Target, a lysozyme inhibitor LprI-like N-terminal domain-containing protein from Bacteroidia: MKKIRYITIFCLIHLSGNFAFGQSATEPQHETLETFREKLNYQYMNMPLEEKRFLIQYQTDTFRIESTYRRNSENCLNESGTTKCLEEKAEEYNTMVTKYYMMLNQMLDDEERVALKHSQRTWLSYKTGERDLLISINESDAAQNDDNLRREALIYLNITQSRLELLKEYILLQY

Starting design, a 73-residue minibinder: MEKLRSLLEILIEKLEDVEQSNNDSFLIDYIEDMIEDVQEFLESDDPDPEEEPVLEEEIENAIQLVEEMEKEQ

Predicted starting complex, target first:
């Protein structure tokens, strides 16, 4: 239990770097989900089965979101369309946050579940607070425009992706 | 409070659908725990007003997750 605190701090530092989570998933048009999963099976071949299954599930979920965004972005032809595509991507990541929160909760004991529930509710409050701050900043801008809305969507997406990554790391600690 | 009660009714209906499909015990446990938390909040003598919007978002997220899993079927 005590060692988990240091790992959590370390993971947060990594999130500030190159969070291009779908770097390999946003690449070539030839890559199908089946090919992607075959690569993961090889990459994780020496892992214990349960950890391997989890990581493949996680990478599959994020691959699907990034592939959907790439396909949809071909039809996002202006600033308002780009904003909508980013908002839809963030909504999909928000659903993944809920899914992985539920999964982690099932892996924890009763005392740990109380702490996780508090952490999740605190994160939801944080997310709302950041949105409220951003709305206030944009209302102070006399020339509100589509670029401000796109930046808002991107910030919201980044907050949600960061939470998902953190939940993944907590789950990995359970293996 | 009216929105939270409405969301709770929707979530209870979703639980019934999930139980009939018998698809995911983790999902059932998650939804049941959330329903219990919201019912305790609604029955509280002095509910924290800052907690209400958080519970609303949690329920909305749970409903959205169930709907996304239904699409994957």
């Amino acid at each position: 239990m005590k060692k988990i605190r240091y790992i959590t701090i370390f993971c947060l530092i990594h999130l500030s770097g190159n969070f291009a989570f779908g770097q390999s998933a946003t690449e070539p048009q030839h890559e199908t989900l089946e090919t992607f999963r075959e690569k993961l099976n090889y990459q994780y071949m020496n892992m214990p089965l349960e950890e391997k299954r989890f990581l493949i599930q996680y990478q599959t979920d994020t691959f699907r979101i990034e592939s959907t965004y790439r396909r949809n972005s071909e039809n996002c032809l202006n600033e308002s369309g780009t904003t909508k595509c980013l908002e839809e991507k963030a909504e999909e990541y928000n659903t993944m946050v809920t899914k992985y929160y539920m999964m982690l909760n099932q892996m924890l004991d009763d005392e740990e579940r109380v702490a996780l529930k508090h952490s999740q509710r605190t994160w939801l409050s944080y997310k709302t607070g950041e949105r409220d701050l951003l709305i206030s900043i944009n209302e102070s801008d006399a020339a509100q425009n589509d670029d401000n809305l796109r930046r808002e969507a991107l910030i919201y997406l980044n907050i949600t992706q960061s939470r998902l990554e953190l939940l993944k790391e907590y789950i990995l600690l359970q293996y | 409070m009216e929105k939270l009660r409405s969301l709770l009714e929707i979530l209870i209906e979703k639980l019934e659908d999930v139980e009939q499909s018998n698809n995911d015990s983790f999902l059932i446990d998650y939804i049941e725990d959330m329903i219990e938390d919201v019912q305790e909040f609604l029955e509280s003598d002095d509910p924290d007003p800052e907690e209400e919007p958080v519970l609303e978002e949690e329920i909305e997220n749970a409903i959205q997750l169930v709907e996304e899993m239904e699409k994957e079927q």

The site was a helical surface of the target, with a largely uncharged patch around Thr98, Tyr101 and Met102, and a basic stretch where Lys117, Arg121 and Lys127 flanked Leu124. The binder met it with helices 2 and 3. All structures and outcomes here are predictions, and real binding may differ. Each candidate was made from the best design so far, called the reference, and compared with it.

## Candidate 1: D29N

D29N, in helix 2, left predicted binding about the same. The binder's Asp29 had only grazed the target's Gln106, and the neutral asparagine found no lasting partner, suggesting that this peripheral charge mattered little.

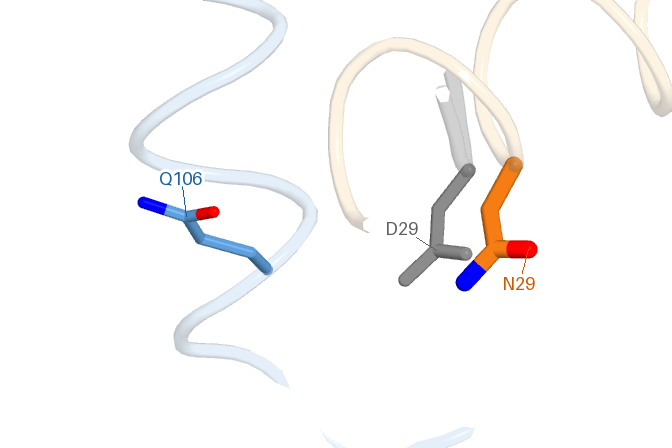
D29N, with the old side chain in gray, the new one in orange and the target's Gln106 in blue. Dashes in these pictures mark polar contacts in a single prediction; a bond that most other predictions lack is treated as absent in the text.

## Candidate 2: D29S

With D29S, the modelled interface was again about as good as the reference. The smaller serine made no stable contact with the target, so the faint touch on its Gln106 appeared dispensable.

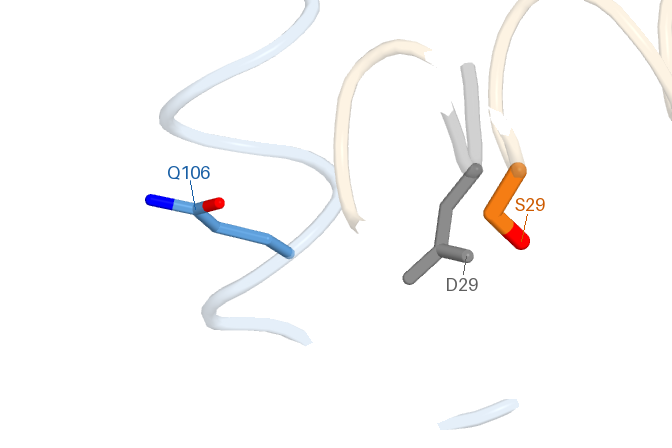
D29S beside the target's Gln106.

## Candidate 3: L55E

L55E, in helix 3, was predicted to bind far worse. Leucine had only brushed the target's Arg121, whereas glutamate lay against it and formed a salt bridge. However, the binder shifted. It gained contacts with the target's Met103, Asn105 and Lys117, but its Tyr30 left target Tyr101, and its Asp33 and Asp37 lost their salt bridges to Lys117. The new charge pair probably came at the cost of a better overall arrangement.

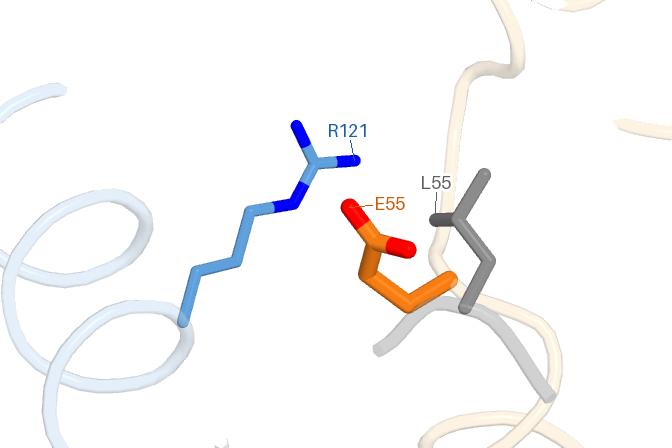
L55E with the target's Arg121.

## Candidate 4: E51N

The helix 3 mutation E51N made no appreciable difference to predicted binding. The binder's Glu51 had scarcely reached the target's Arg121, and asparagine held no persistent contact, so there was apparently little to lose.

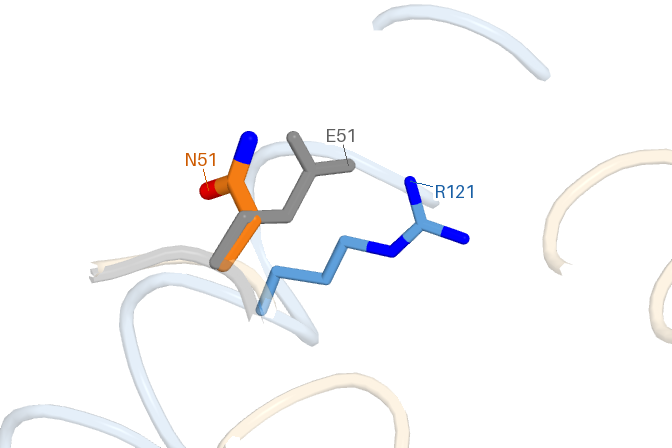
E51N near the target's Arg121.

## Candidate 5: F26Y

F26Y, in helix 2, was predicted to bind about as well as the reference. Phenylalanine had rested against the target's Met102 and Gln106. Tyrosine, which adds a hydroxyl to the ring, kept only Gln106, at no evident cost.

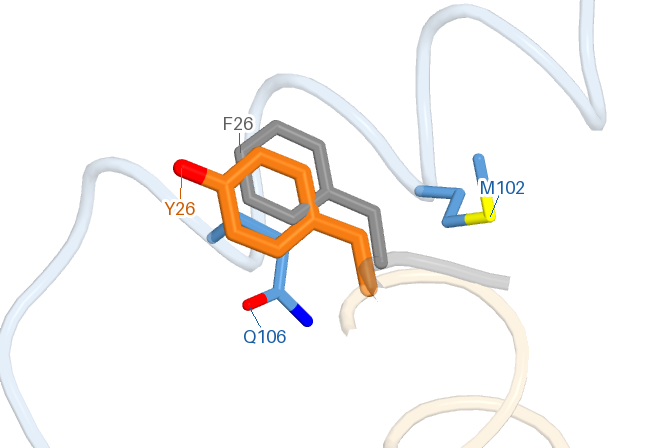
F26Y with the target's Met102 and Gln106.

## Candidate 6: F26H

Predicted binding also held steady with F26H. The smaller, more polar histidine likewise stayed against the target's Gln106 and gave up Met102. Reaching that methionine from this position therefore seemed unnecessary.

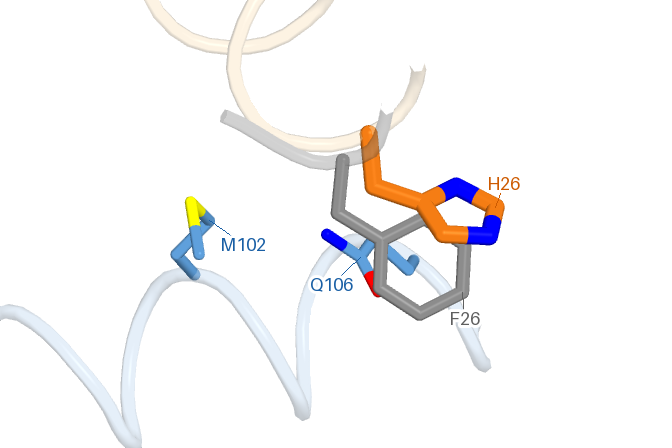
F26H beside the target's Met102 and Gln106.

## Candidate 7: N61V

N61V, in helix 3, made the design far less likely to bind, by the model. The binder's Asn61 had hydrogen-bonded to the target's Asn94 while lying against Thr98. Valine's branched, nonpolar side chain cannot make that bond, which may explain the result, but the binder could not be placed reliably enough to read its new contacts.

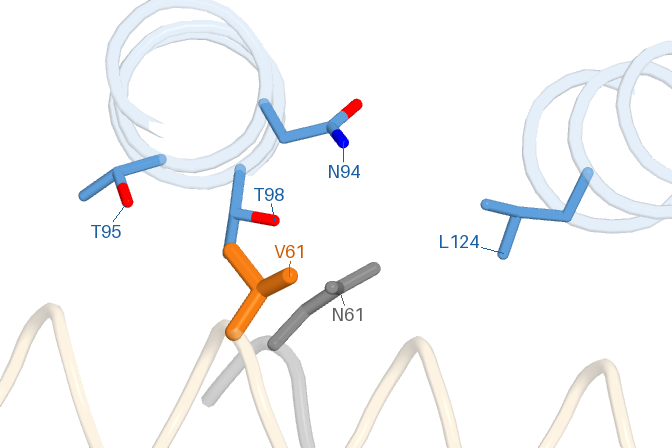
N61V with the target's Asn94, Thr95, Thr98 and Leu124.

## Candidate 8: E58Y

The modelled interface deteriorated sharply with E58Y, in helix 3. Glutamate had lain against the target's Arg121 and Leu124 and formed a salt bridge with the arginine. Tyrosine retained only Leu124. Losing the pairing with Arg121 probably outweighed a new hydrogen bond between binder Gln64 and target Thr95.

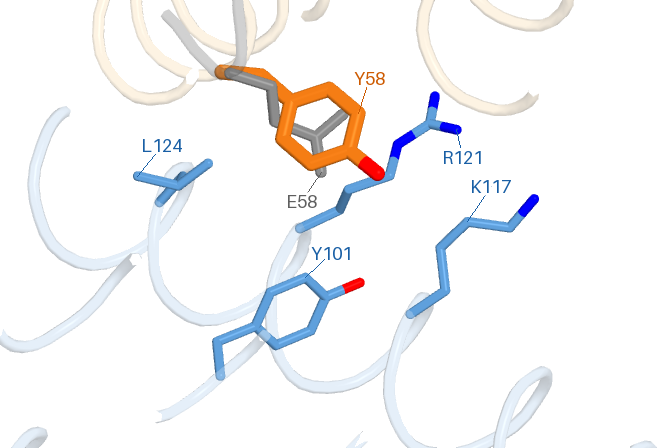
E58Y with the target's Tyr101, Lys117, Arg121 and Leu124.

## Candidate 9: N61A

N61A was predicted to impair binding severely. Alanine still touched the target's Thr98 but could not hydrogen-bond to Asn94, and the binder's Glu57 came away from target Leu124. Nonpolar contact alone seemed insufficient at position 61.

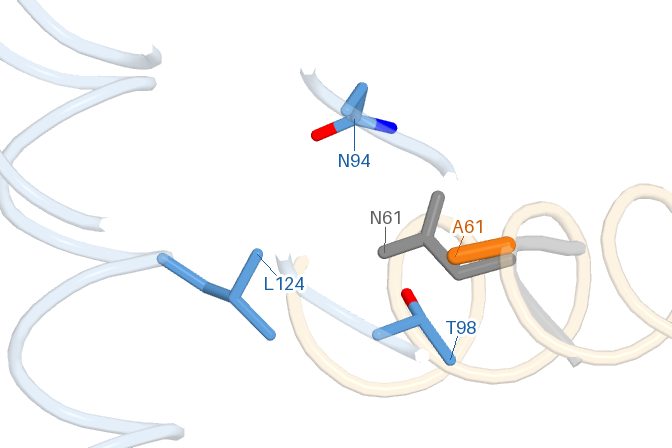
N61A with the target's Asn94, Thr98 and Leu124.

## Candidate 10: N61S

Predicted binding was weaker with N61S, though the drop was smaller than with valine or alanine. Serine preserved the hydrogen bond to the target's Asn94 but lost contact with Thr98. Together, these mutations suggested that the bond mattered most, and that asparagine had the size to supply packing as well. The starting design remained the reference.

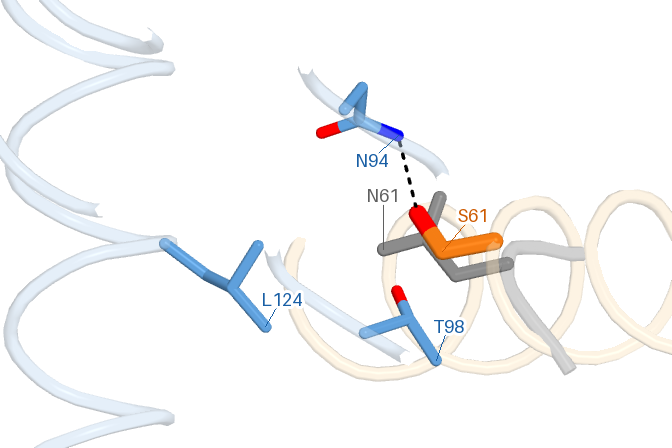
N61S beside the target's Asn94, Thr98 and Leu124.

## Candidate 11: Y30F

Y30F, in helix 2, was predicted to improve binding, and this candidate became the reference. Tyrosine had sat against the target's Thr98, Tyr101 and Met102, and phenylalanine kept Tyr101 and Met102. The contacts alone did not explain the gain. Possibly this largely nonpolar patch suited a ring without a hydroxyl, a group that is costly to bury unless it finds a partner.

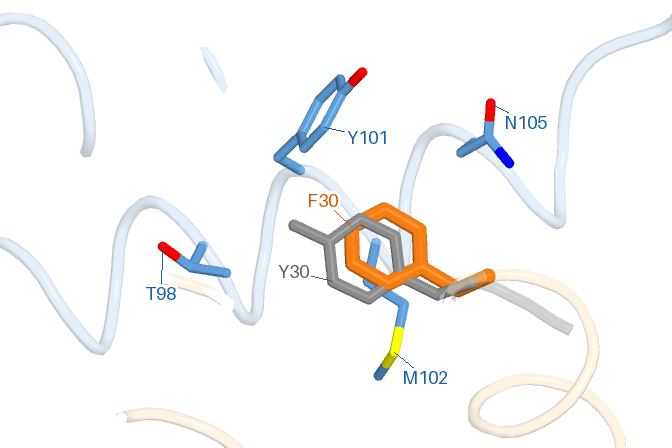
Y30F with the target's Thr98, Tyr101, Met102 and Asn105.

## Candidate 12: E57M

E57M, in helix 3, was predicted to bind much like the new reference. Methionine kept glutamate's contact with the target's Leu124 but not its salt bridge to Lys127, and the binder's Glu58 lost touch with Leu124. Either the bridge contributed little or the nonpolar side chain made up for it.

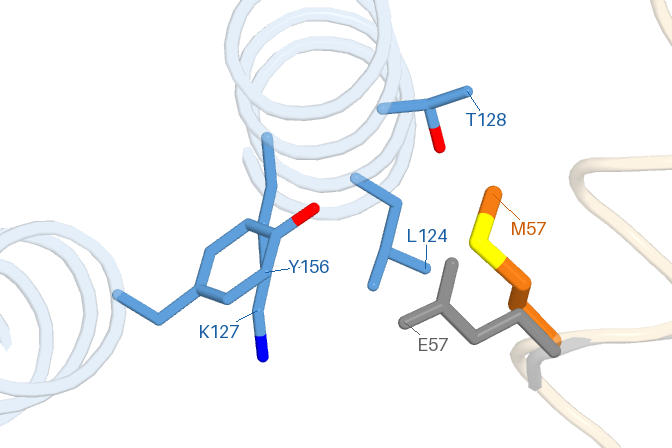
E57M with the target's Leu124, Lys127, Thr128 and Tyr156.

## Candidate 13: V54I

The modelled interface neither improved nor deteriorated appreciably with V54I, in helix 3. Valine had contacted the target's Arg121 and Leu124, while isoleucine met only Arg121. The extra carbon apparently found no useful space to fill.

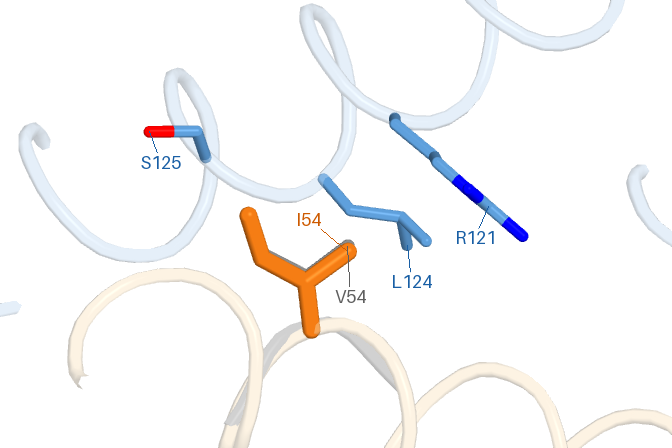
V54I beside the target's Arg121, Leu124 and Ser125.

## Candidate 14: E57D

E57D left predicted binding essentially unchanged. The shorter aspartate retained the negative charge and the contact with the target's Leu124, but no longer bridged to Lys127. Binder Glu58 again parted from Leu124. Since no nonpolar bulk had been added to compensate, the bridge looked dispensable.

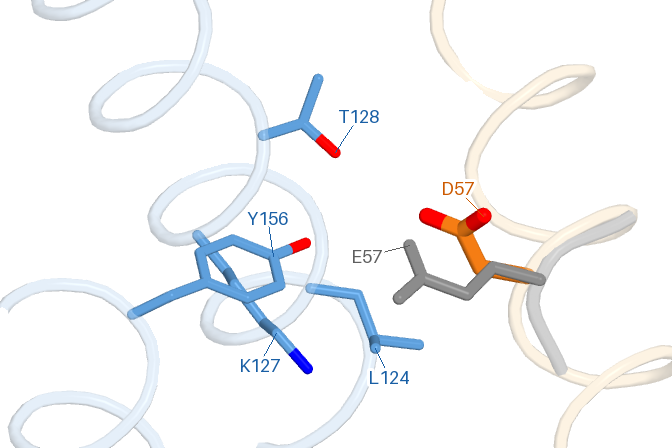
E57D with the target's Leu124, Lys127, Thr128 and Tyr156.

## Candidate 15: D37S

With D37S, in helix 2, the design was predicted to bind worse. Aspartate had formed salt bridges with the target's Lys117 and Arg121, whereas serine offered only a hydrogen bond to Lys117. The binder's Asp33 also lost its bridge to that lysine. Binder Phe30 gained contact with target Thr98, but this apparently could not offset the lost charge pairing.

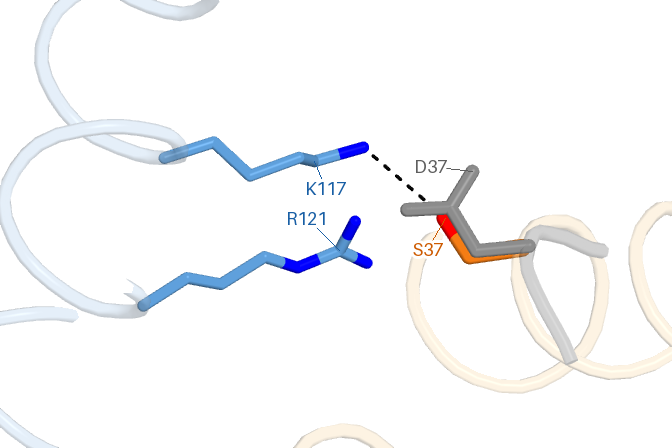
D37S with the target's Lys117 and Arg121.

## Candidate 16: E57K

The charge reversal E57K left the design about as likely to bind, by the model. Lysine gave up the salt bridge to the target's Lys127 and only skimmed Leu124, suggesting that neither contact was essential from position 57. The reference still carried only Y30F.

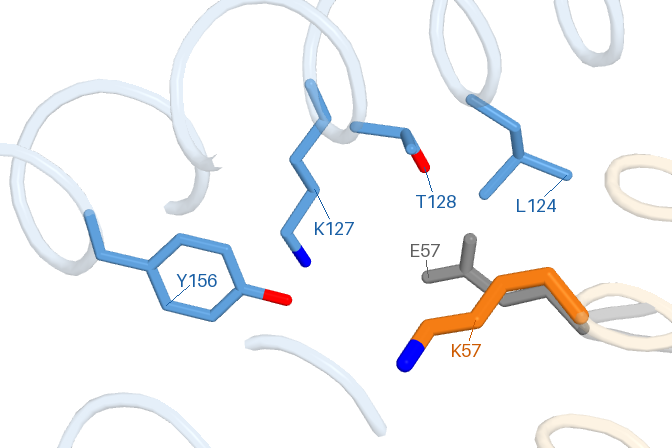
E57K beside the target's Leu124, Lys127, Thr128 and Tyr156.

## Candidate 17: E68Y

Predicted binding was stronger with E68Y, in helix 3, and the mutation was kept. Glutamate had rested on the target's Thr95, while tyrosine covered both Thr95 and Met96. The binder's Phe30 also picked up target Thr98. The broad aromatic ring probably suited this threonine and methionine surface better than a carboxylate did.

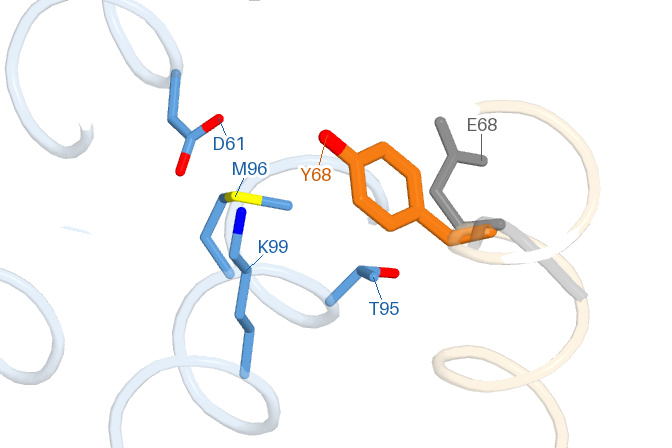
E68Y with the target's Asp61, Thr95, Met96 and Lys99.

## Final design

The best design combined Y30F and E68Y and was predicted to bind far better than the starting design.

Final sequence: MEKLRSLLEILIEKLEDVEQSNNDSFLIDFIEDMIEDVQEFLESDDPDPEEEPVLEEEIENAIQLVEYMEKEQ

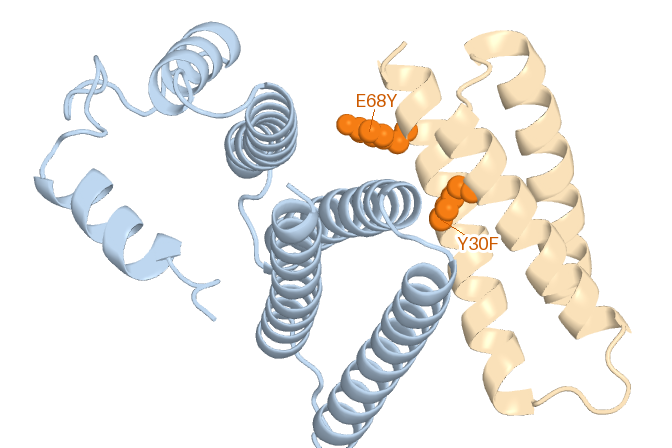
The final complex, with the target in pale blue, the binder in pale orange and the side chains changed by Y30F and E68Y as orange spheres.

Its confidently modelled interface also included salt bridges from binder Glu51 to target Arg121 and from binder Glu72 to target Arg64, and a hydrogen bond from binder Gln64 to target Glu91.

Against this target, the predictions favored polar anchors combined with aromatic packing. The binder's anchors were Asn61, which engaged the target's Asn94 and Thr98, and the acids Asp37 and Glu58, facing the basic patch at target Lys117 and Arg121. For packing, they favored phenylalanine at binder position 30, against target Thr98, Tyr101 and Met102, and tyrosine at 68, against target Thr95 and Met96. Binder positions 26, 29, 51, 54 and 57 tolerated the mutations tried, without benefit. The predictions argued against replacing Asn61 with a smaller or nonpolar residue, removing the acid at 37 or 58, or adding one at 55, where a new salt bridge came with a shifted pose.